The target was a response regulator from Mesorhizobium, possibly a single domain of it.

Target sequence: MGVEKQTVLVLEDEVLISMDVEEALIEAGFHVAALRSCVDAAAFLADHRPDAAVLDVRLTDGDCSAIARHLVDQGVPFVVHTGMISEGQDPVFLLGARVTKPAGATAIVDRVKALLTVA

Starting minibinder sequence: DEERERRFYERAFDAIAYLARLPPERRIEMFRKGVDYVERNGPTLFRRALRYIYYHFLDDLERSGDPELVRRFRALA

The structures and effects described here are a model's predictions, plausible but never checked by experiment.

## Asp14 and Arg21

With valine in place of Asp14 and lysine in place of Arg21, the binder ranked far lower than the parent sequence, the best design up to that point. In the first helix, Asp14 had formed a salt bridge with the target's Lys101, despite lying near its Asp56, and Arg21 had rested on its Pro102. The mutant could not be placed confidently on the target. Valine, uncharged and poorly suited to helices, was a plausible cause, but the replacements were not separated.

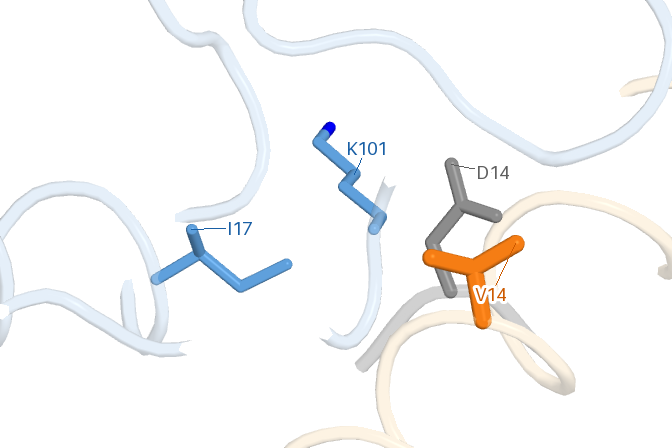
Valine in place of Asp14 near the target's Ile17 and Lys101, with the old side chain gray, the new one orange and target residues blue. These views use one predicted model apiece and draw its polar contacts as dashes; the text goes by what most predictions agree on, which may be fewer bonds.

## Gly34

Glutamine in place of Gly34 sharply lowered predicted affinity. The glycine, in the binder's second helix, had only grazed the target's Leu16, and the mutant had no reliable binding pose. Because glycine lets a helix approach another surface closely, glutamine probably needed room that was not available.

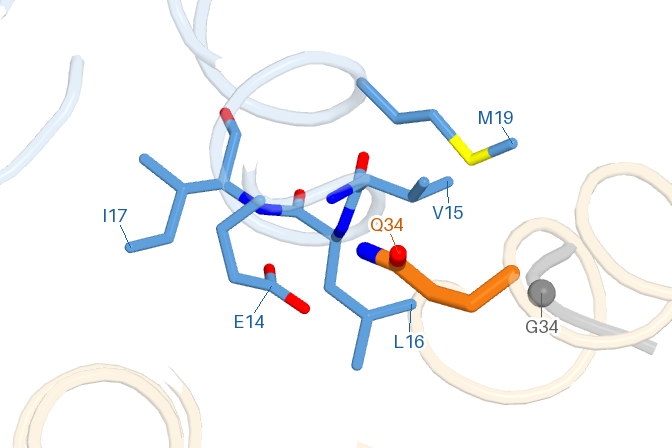
Glutamine in place of Gly34, overlaid on the parent's pose, near the target's Val15, Leu16 and Met19.

## Arg11 and Tyr18

A mutant with glutamate in place of Arg11 and arginine in place of Tyr18 ranked much worse, and its position on the target was uncertain. Arg11 had paired with the target's Asp13. Tyr18 had packed against the target's Ile17, Asp20 and Gly104 while hydrogen bonding to Asp20 and the backbone of Ala105. Either the charge reversal or the loss of this closely fitted ring could have been responsible.

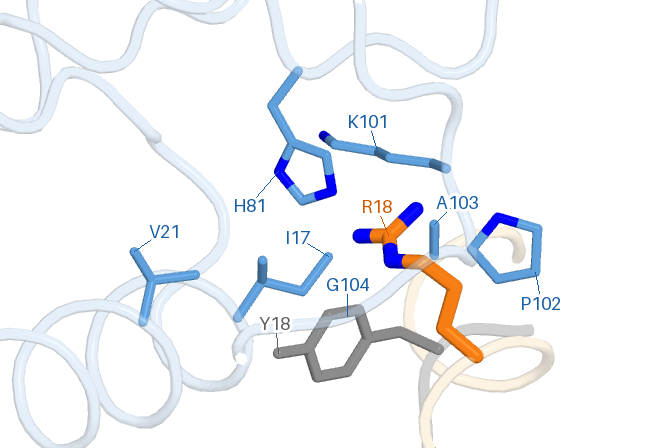
Arginine in place of Tyr18, overlaid on the parent's pose, near the target's Ile17, His81 and Gly104.

## Arg6 and Arg21

Predicted affinity was lower with tyrosine in place of Arg6 and alanine in place of Arg21. Neither residue at position 6 touched the target consistently, and Ala21 still reached its Pro102. However, the binder's Ala17 lost contact with that proline, and its Arg26 lost a salt bridge to the target's Glu23. These losses suggested a shift in seating, which could have come from either replacement.

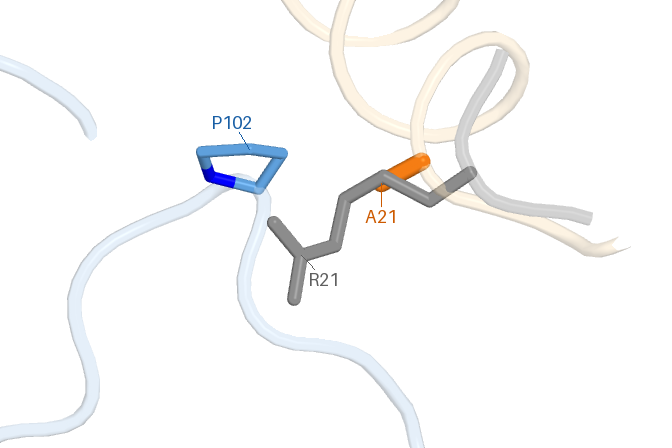
Alanine in place of Arg21 beside the target's Pro102.

## Tyr18 and Tyr37

Proline in place of Tyr18, together with histidine in place of Tyr37, was expected to reduce affinity greatly. No dependable pose emerged. Proline removed the ring and hydroxyl of Tyr18 and, lacking an amide hydrogen, was likely to distort the first helix. Histidine offered less nonpolar surface than Tyr37, which had covered the target's Val15 and Met19 and hydrogen bonded to its Arg36. Both replacements may have contributed.

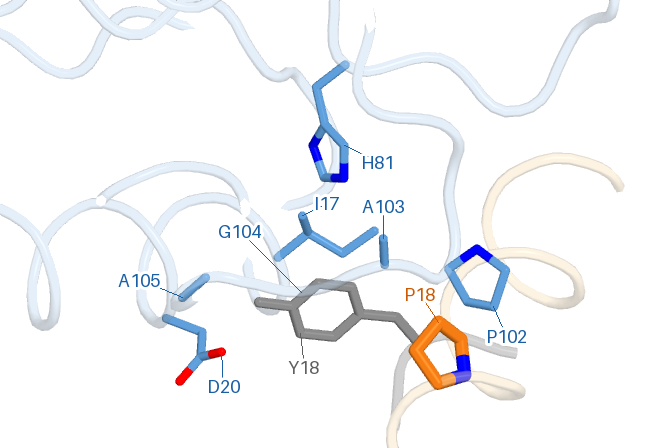
Proline in place of Tyr18, overlaid on the parent's pose, near the target's Ile17, Asp20 and Ala105.

## Glu10 and Leu19

The binder ranked far lower with arginine in place of Glu10 and alanine in place of Leu19, and the model found no convincing complex. Glu10 had formed a salt bridge with the target's Arg58, so the reversal presumably turned attraction into repulsion. Leu19 had scarcely reached the target's Leu16, but shortening it could also have weakened the binder's own packing.

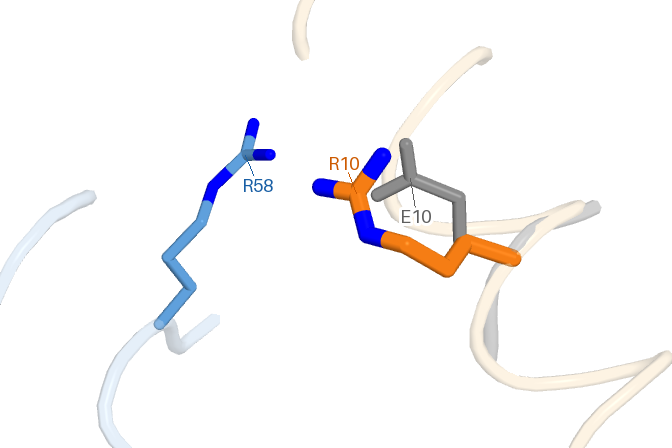
Arginine in place of Glu10, overlaid on the parent's pose, beside the target's Arg58.

## Met30

Leucine in place of Met30 raised predicted affinity, and this mutant became the parent sequence. Methionine had stretched from the second helix across the target's Leu16, Met19 and Asp20. Leucine kept the latter two, while the binder's Leu19 and Phe31 now packed against Leu16. The shorter, branched side chain apparently let its neighbors close around this hydrophobic patch. The gain came even though the binder's Asp14 lost its salt bridge to Lys101.

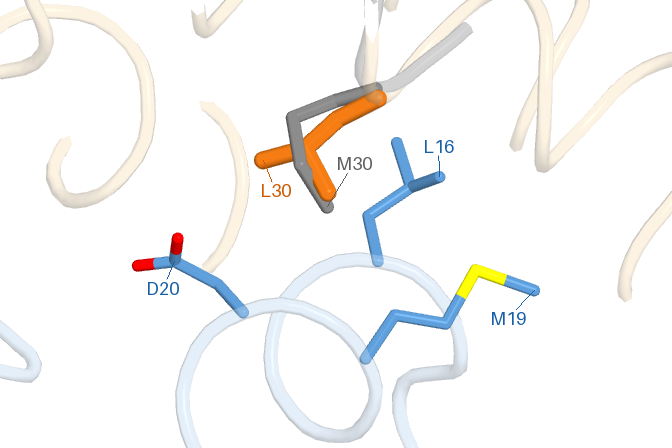
Leucine in place of Met30 beside the target's Leu16, Met19 and Asp20.

## Arg11 and Phe46

Glutamate in place of Arg11 and tyrosine in place of Phe46 left the ranking essentially unchanged, so neither was kept. In this parent, Arg11 had formed salt bridges with the target's Asp13 and Asp56, whereas glutamate set a like charge beside Asp13. In the third helix, Tyr46 kept the contact with the target's Val15, gave up Leu16, and both packed against and hydrogen bonded to Glu14. That may have offset the lost salt bridges. The tolerance of Glu11 here also pointed to Tyr18 as the costlier loss when both positions changed earlier, although the parent sequences differed.

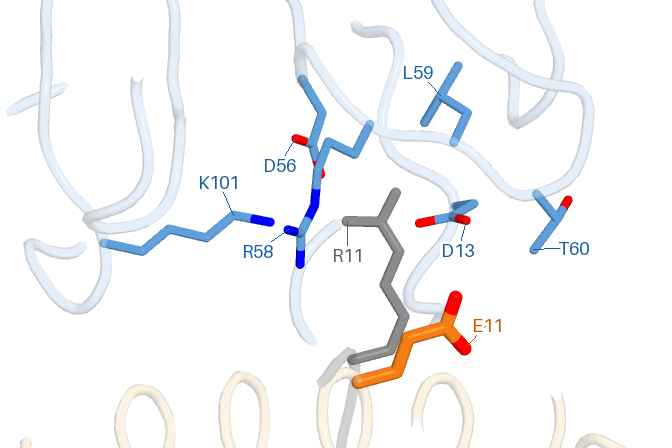
Glutamate in place of Arg11 near the target's Asp13, Asp56, Arg58 and Lys101.

## Glu2

With alanine in place of Glu2, the binder ranked about the same. Neither side chain made lasting contact with the target from the start of the first helix, and the parent sequence was retained.

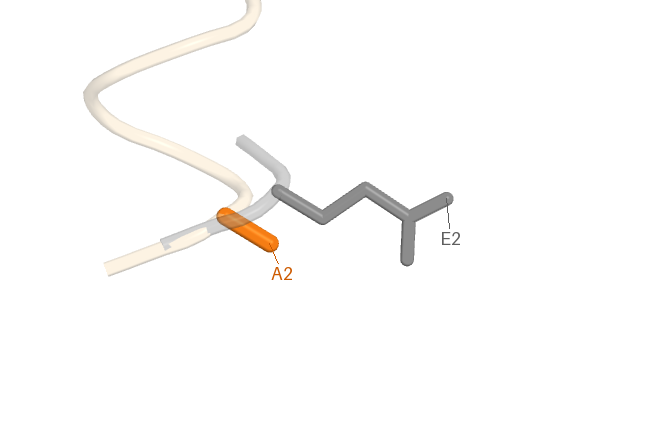
Alanine in place of Glu2, with no target residue close enough to draw.

## Arg11 and Ala77

Lysine in place of Arg11 and leucine in place of Ala77 ranked higher, and both were carried forward. Lysine kept the salt bridges to the target's Asp13 and Asp56 and added one to Glu12, while remaining near Lys101. Its compact charged tip may have suited this acidic cluster better than arginine's broad one. The binder's Arg7 also gained packing against the target's Thr60. Position 77, at the C terminus, had no stable target contact, making lysine the likelier, though unproven, source of the gain.

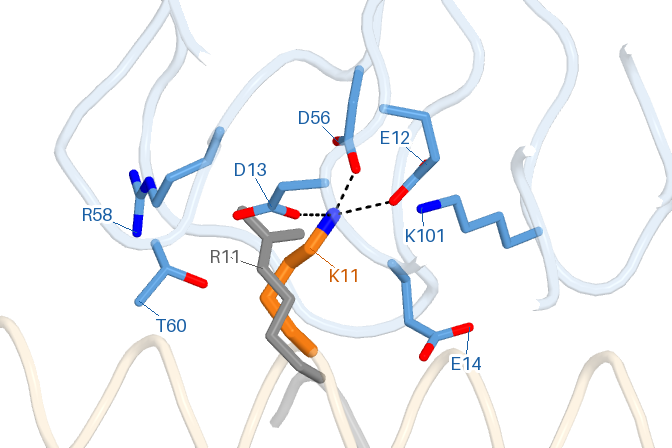
Lysine in place of Arg11 among the target's Glu12, Asp13, Asp56 and Lys101.

## Arg21 and Ile53

Glutamine in place of Arg21, combined with leucine in place of Ile53, was expected to enhance affinity, and both entered the parent sequence. Glutamine rested on the target's Pro102, as arginine had. In the third helix, Leu53 packed against the target's Glu14, which isoleucine had only brushed, and the binder's Phe46 exchanged the target's Leu16 for Arg36. Leucine branches farther from the backbone and may have fitted better, but the credit could not be divided.

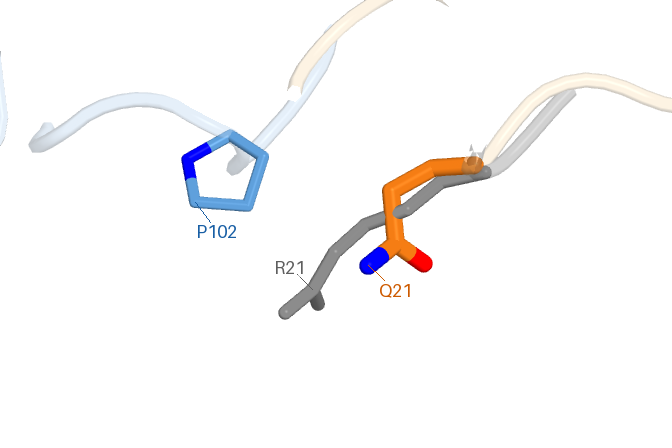
Glutamine in place of Arg21 beside the target's Pro102.

## Ala20

Serine in place of Ala20 made little difference to predicted affinity and was not adopted. Neither residue engaged the target. The binder's Leu53 lost its contact with the target's Glu14, suggesting that this contact alone mattered little.

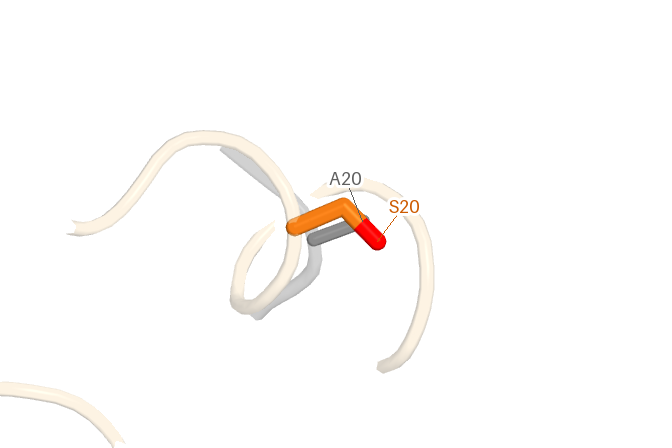
Serine in place of Ala20, with no target residue close enough to draw.

## Asp1

A mutant with glycine in place of Asp1 ranked level with the parent sequence, which was kept. The binder's N-terminal residue had no persistent target contact in either form.

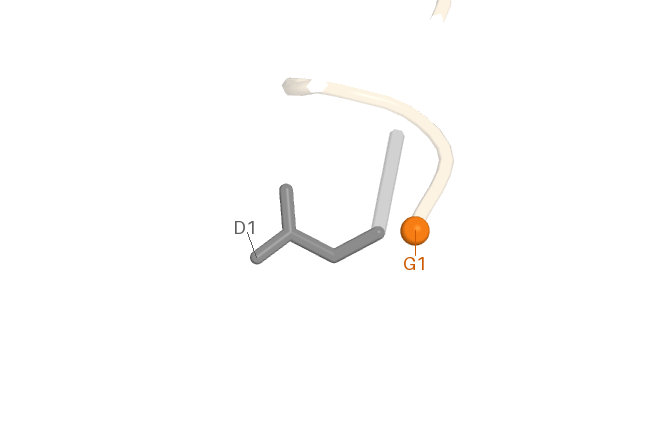
Glycine in place of Asp1, with no target residue close enough to draw.

## Phe46

Predicted affinity fell steeply with alanine in place of Phe46. The ring had spanned the target's Asp13, Val15 and Arg36, whereas alanine reached only Val15, and the binder's Leu53 moved from the target's Glu14 to Leu16. Since tyrosine had been tolerated here, the site appeared to need a large side chain, such as an aromatic one, to fill the space and steady the third helix.

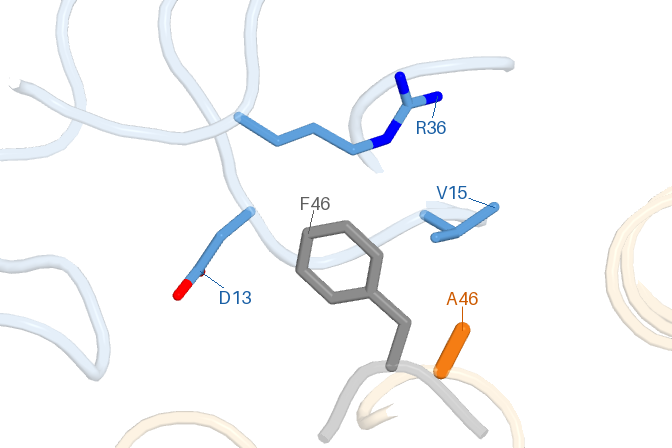
Alanine in place of Phe46 near the target's Asp13, Val15 and Arg36.

## Arg4 and Tyr37

Glutamine in place of Arg4 and tryptophan in place of Tyr37 ranked neither better nor worse, and were set aside. Only a glancing contact with the target's Thr60 was lost at position 4. Tryptophan covered the target's Val15, Met19 and Arg36 just as tyrosine had, so the larger ring seemed to fit without adding anything.

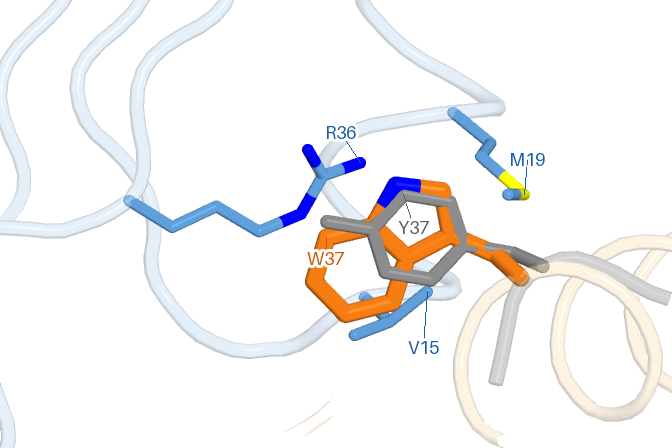
Tryptophan in place of Tyr37 against the target's Val15, Met19 and Arg36.

## Val70

Isoleucine in place of Val70 had no appreciable effect on the ranking and was dropped. This conservative replacement lay in the binder's fourth helix, away from the interface.

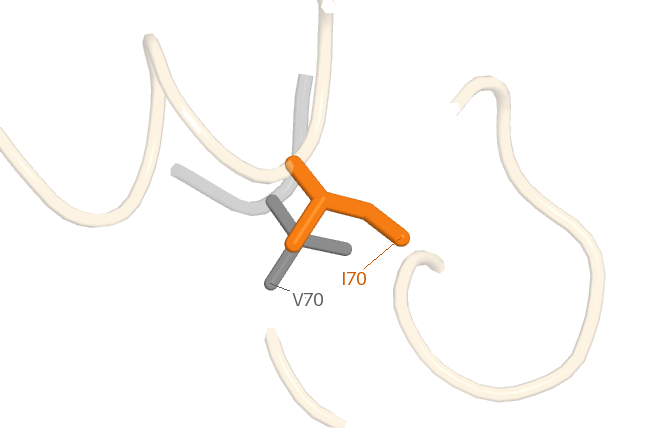
Isoleucine in place of Val70, with no target residue close enough to draw.

## Glu2 revisited

Alanine in place of Glu2, tried in the newer parent sequence, again left predicted affinity about where it was. The position still did not engage the target, and glutamate stayed.

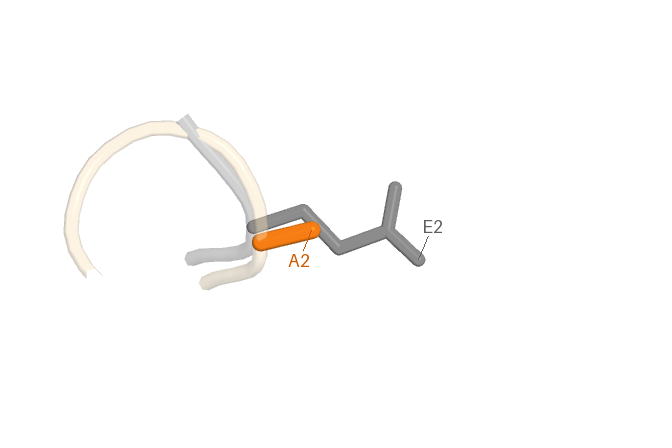
Alanine in place of Glu2, again with no target residue near enough to show.

## Phe13 and Val70

With glycine in place of Phe13 and isoleucine in place of Val70, the ranking held steady, and the parent sequence stood. The binder lost the packing of Phe13 against the target's Met84, while its Tyr37 regained a hydrogen bond to Arg36. As Ile70 alone had been neutral, the Met84 contact appeared dispensable.

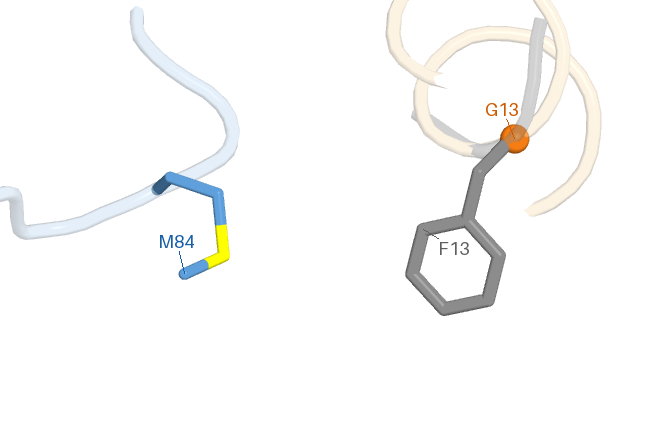
Glycine in place of Phe13 beside the target's Met84.

## The design and its target

The best design carried Lys11, Gln21, Leu30, Leu53 and Leu77. It ranked far higher than the starting sequence, and its interface was predicted with confidence.

Final sequence: DEERERRFYEKAFDAIAYLAQLPPERRIELFRKGVDYVERNGPTLFRRALRYLYYHFLDDLERSGDPELVRRFRALL

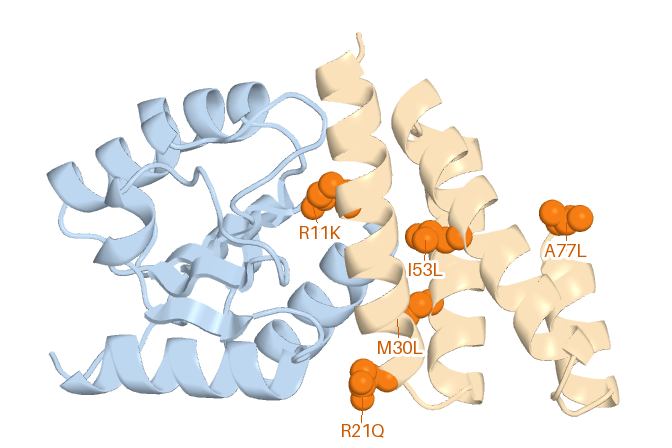
The final complex, with the target pale blue, the binder pale orange and side chains that differ from the start as orange spheres.

The predictions favored close nonpolar packing over the target's Val15, Leu16 and Met19. On the binder, this meant leucine at 30, supported by Leu19, Phe31 and Leu50, with glycine at 34 and large aromatic rings at 37 and 46. Tyr18 appeared to be another anchor, joining packing on the target's Ile17 with hydrogen bonds to Asp20 and the Ala105 backbone, although it was never replaced alone.

Around this core, the favored design matched the target's charges: Glu10 faced its Arg58, Lys11 its Glu12, Asp13 and Asp56, and Arg26 and Lys33 the acidic patch formed by its Asp20 and Glu23. The binder's Gln21 and Leu53 were favored as a pair, while replacements at positions 1, 2, 13, 20 and 70 mattered little.

The clearest things to avoid, by these predictions, were added bulk at the binder's position 34 and a small side chain at 46. Replacing Tyr18, reversing the charge at 10 and putting valine at 14 also looked risky, though each was tested only alongside another replacement.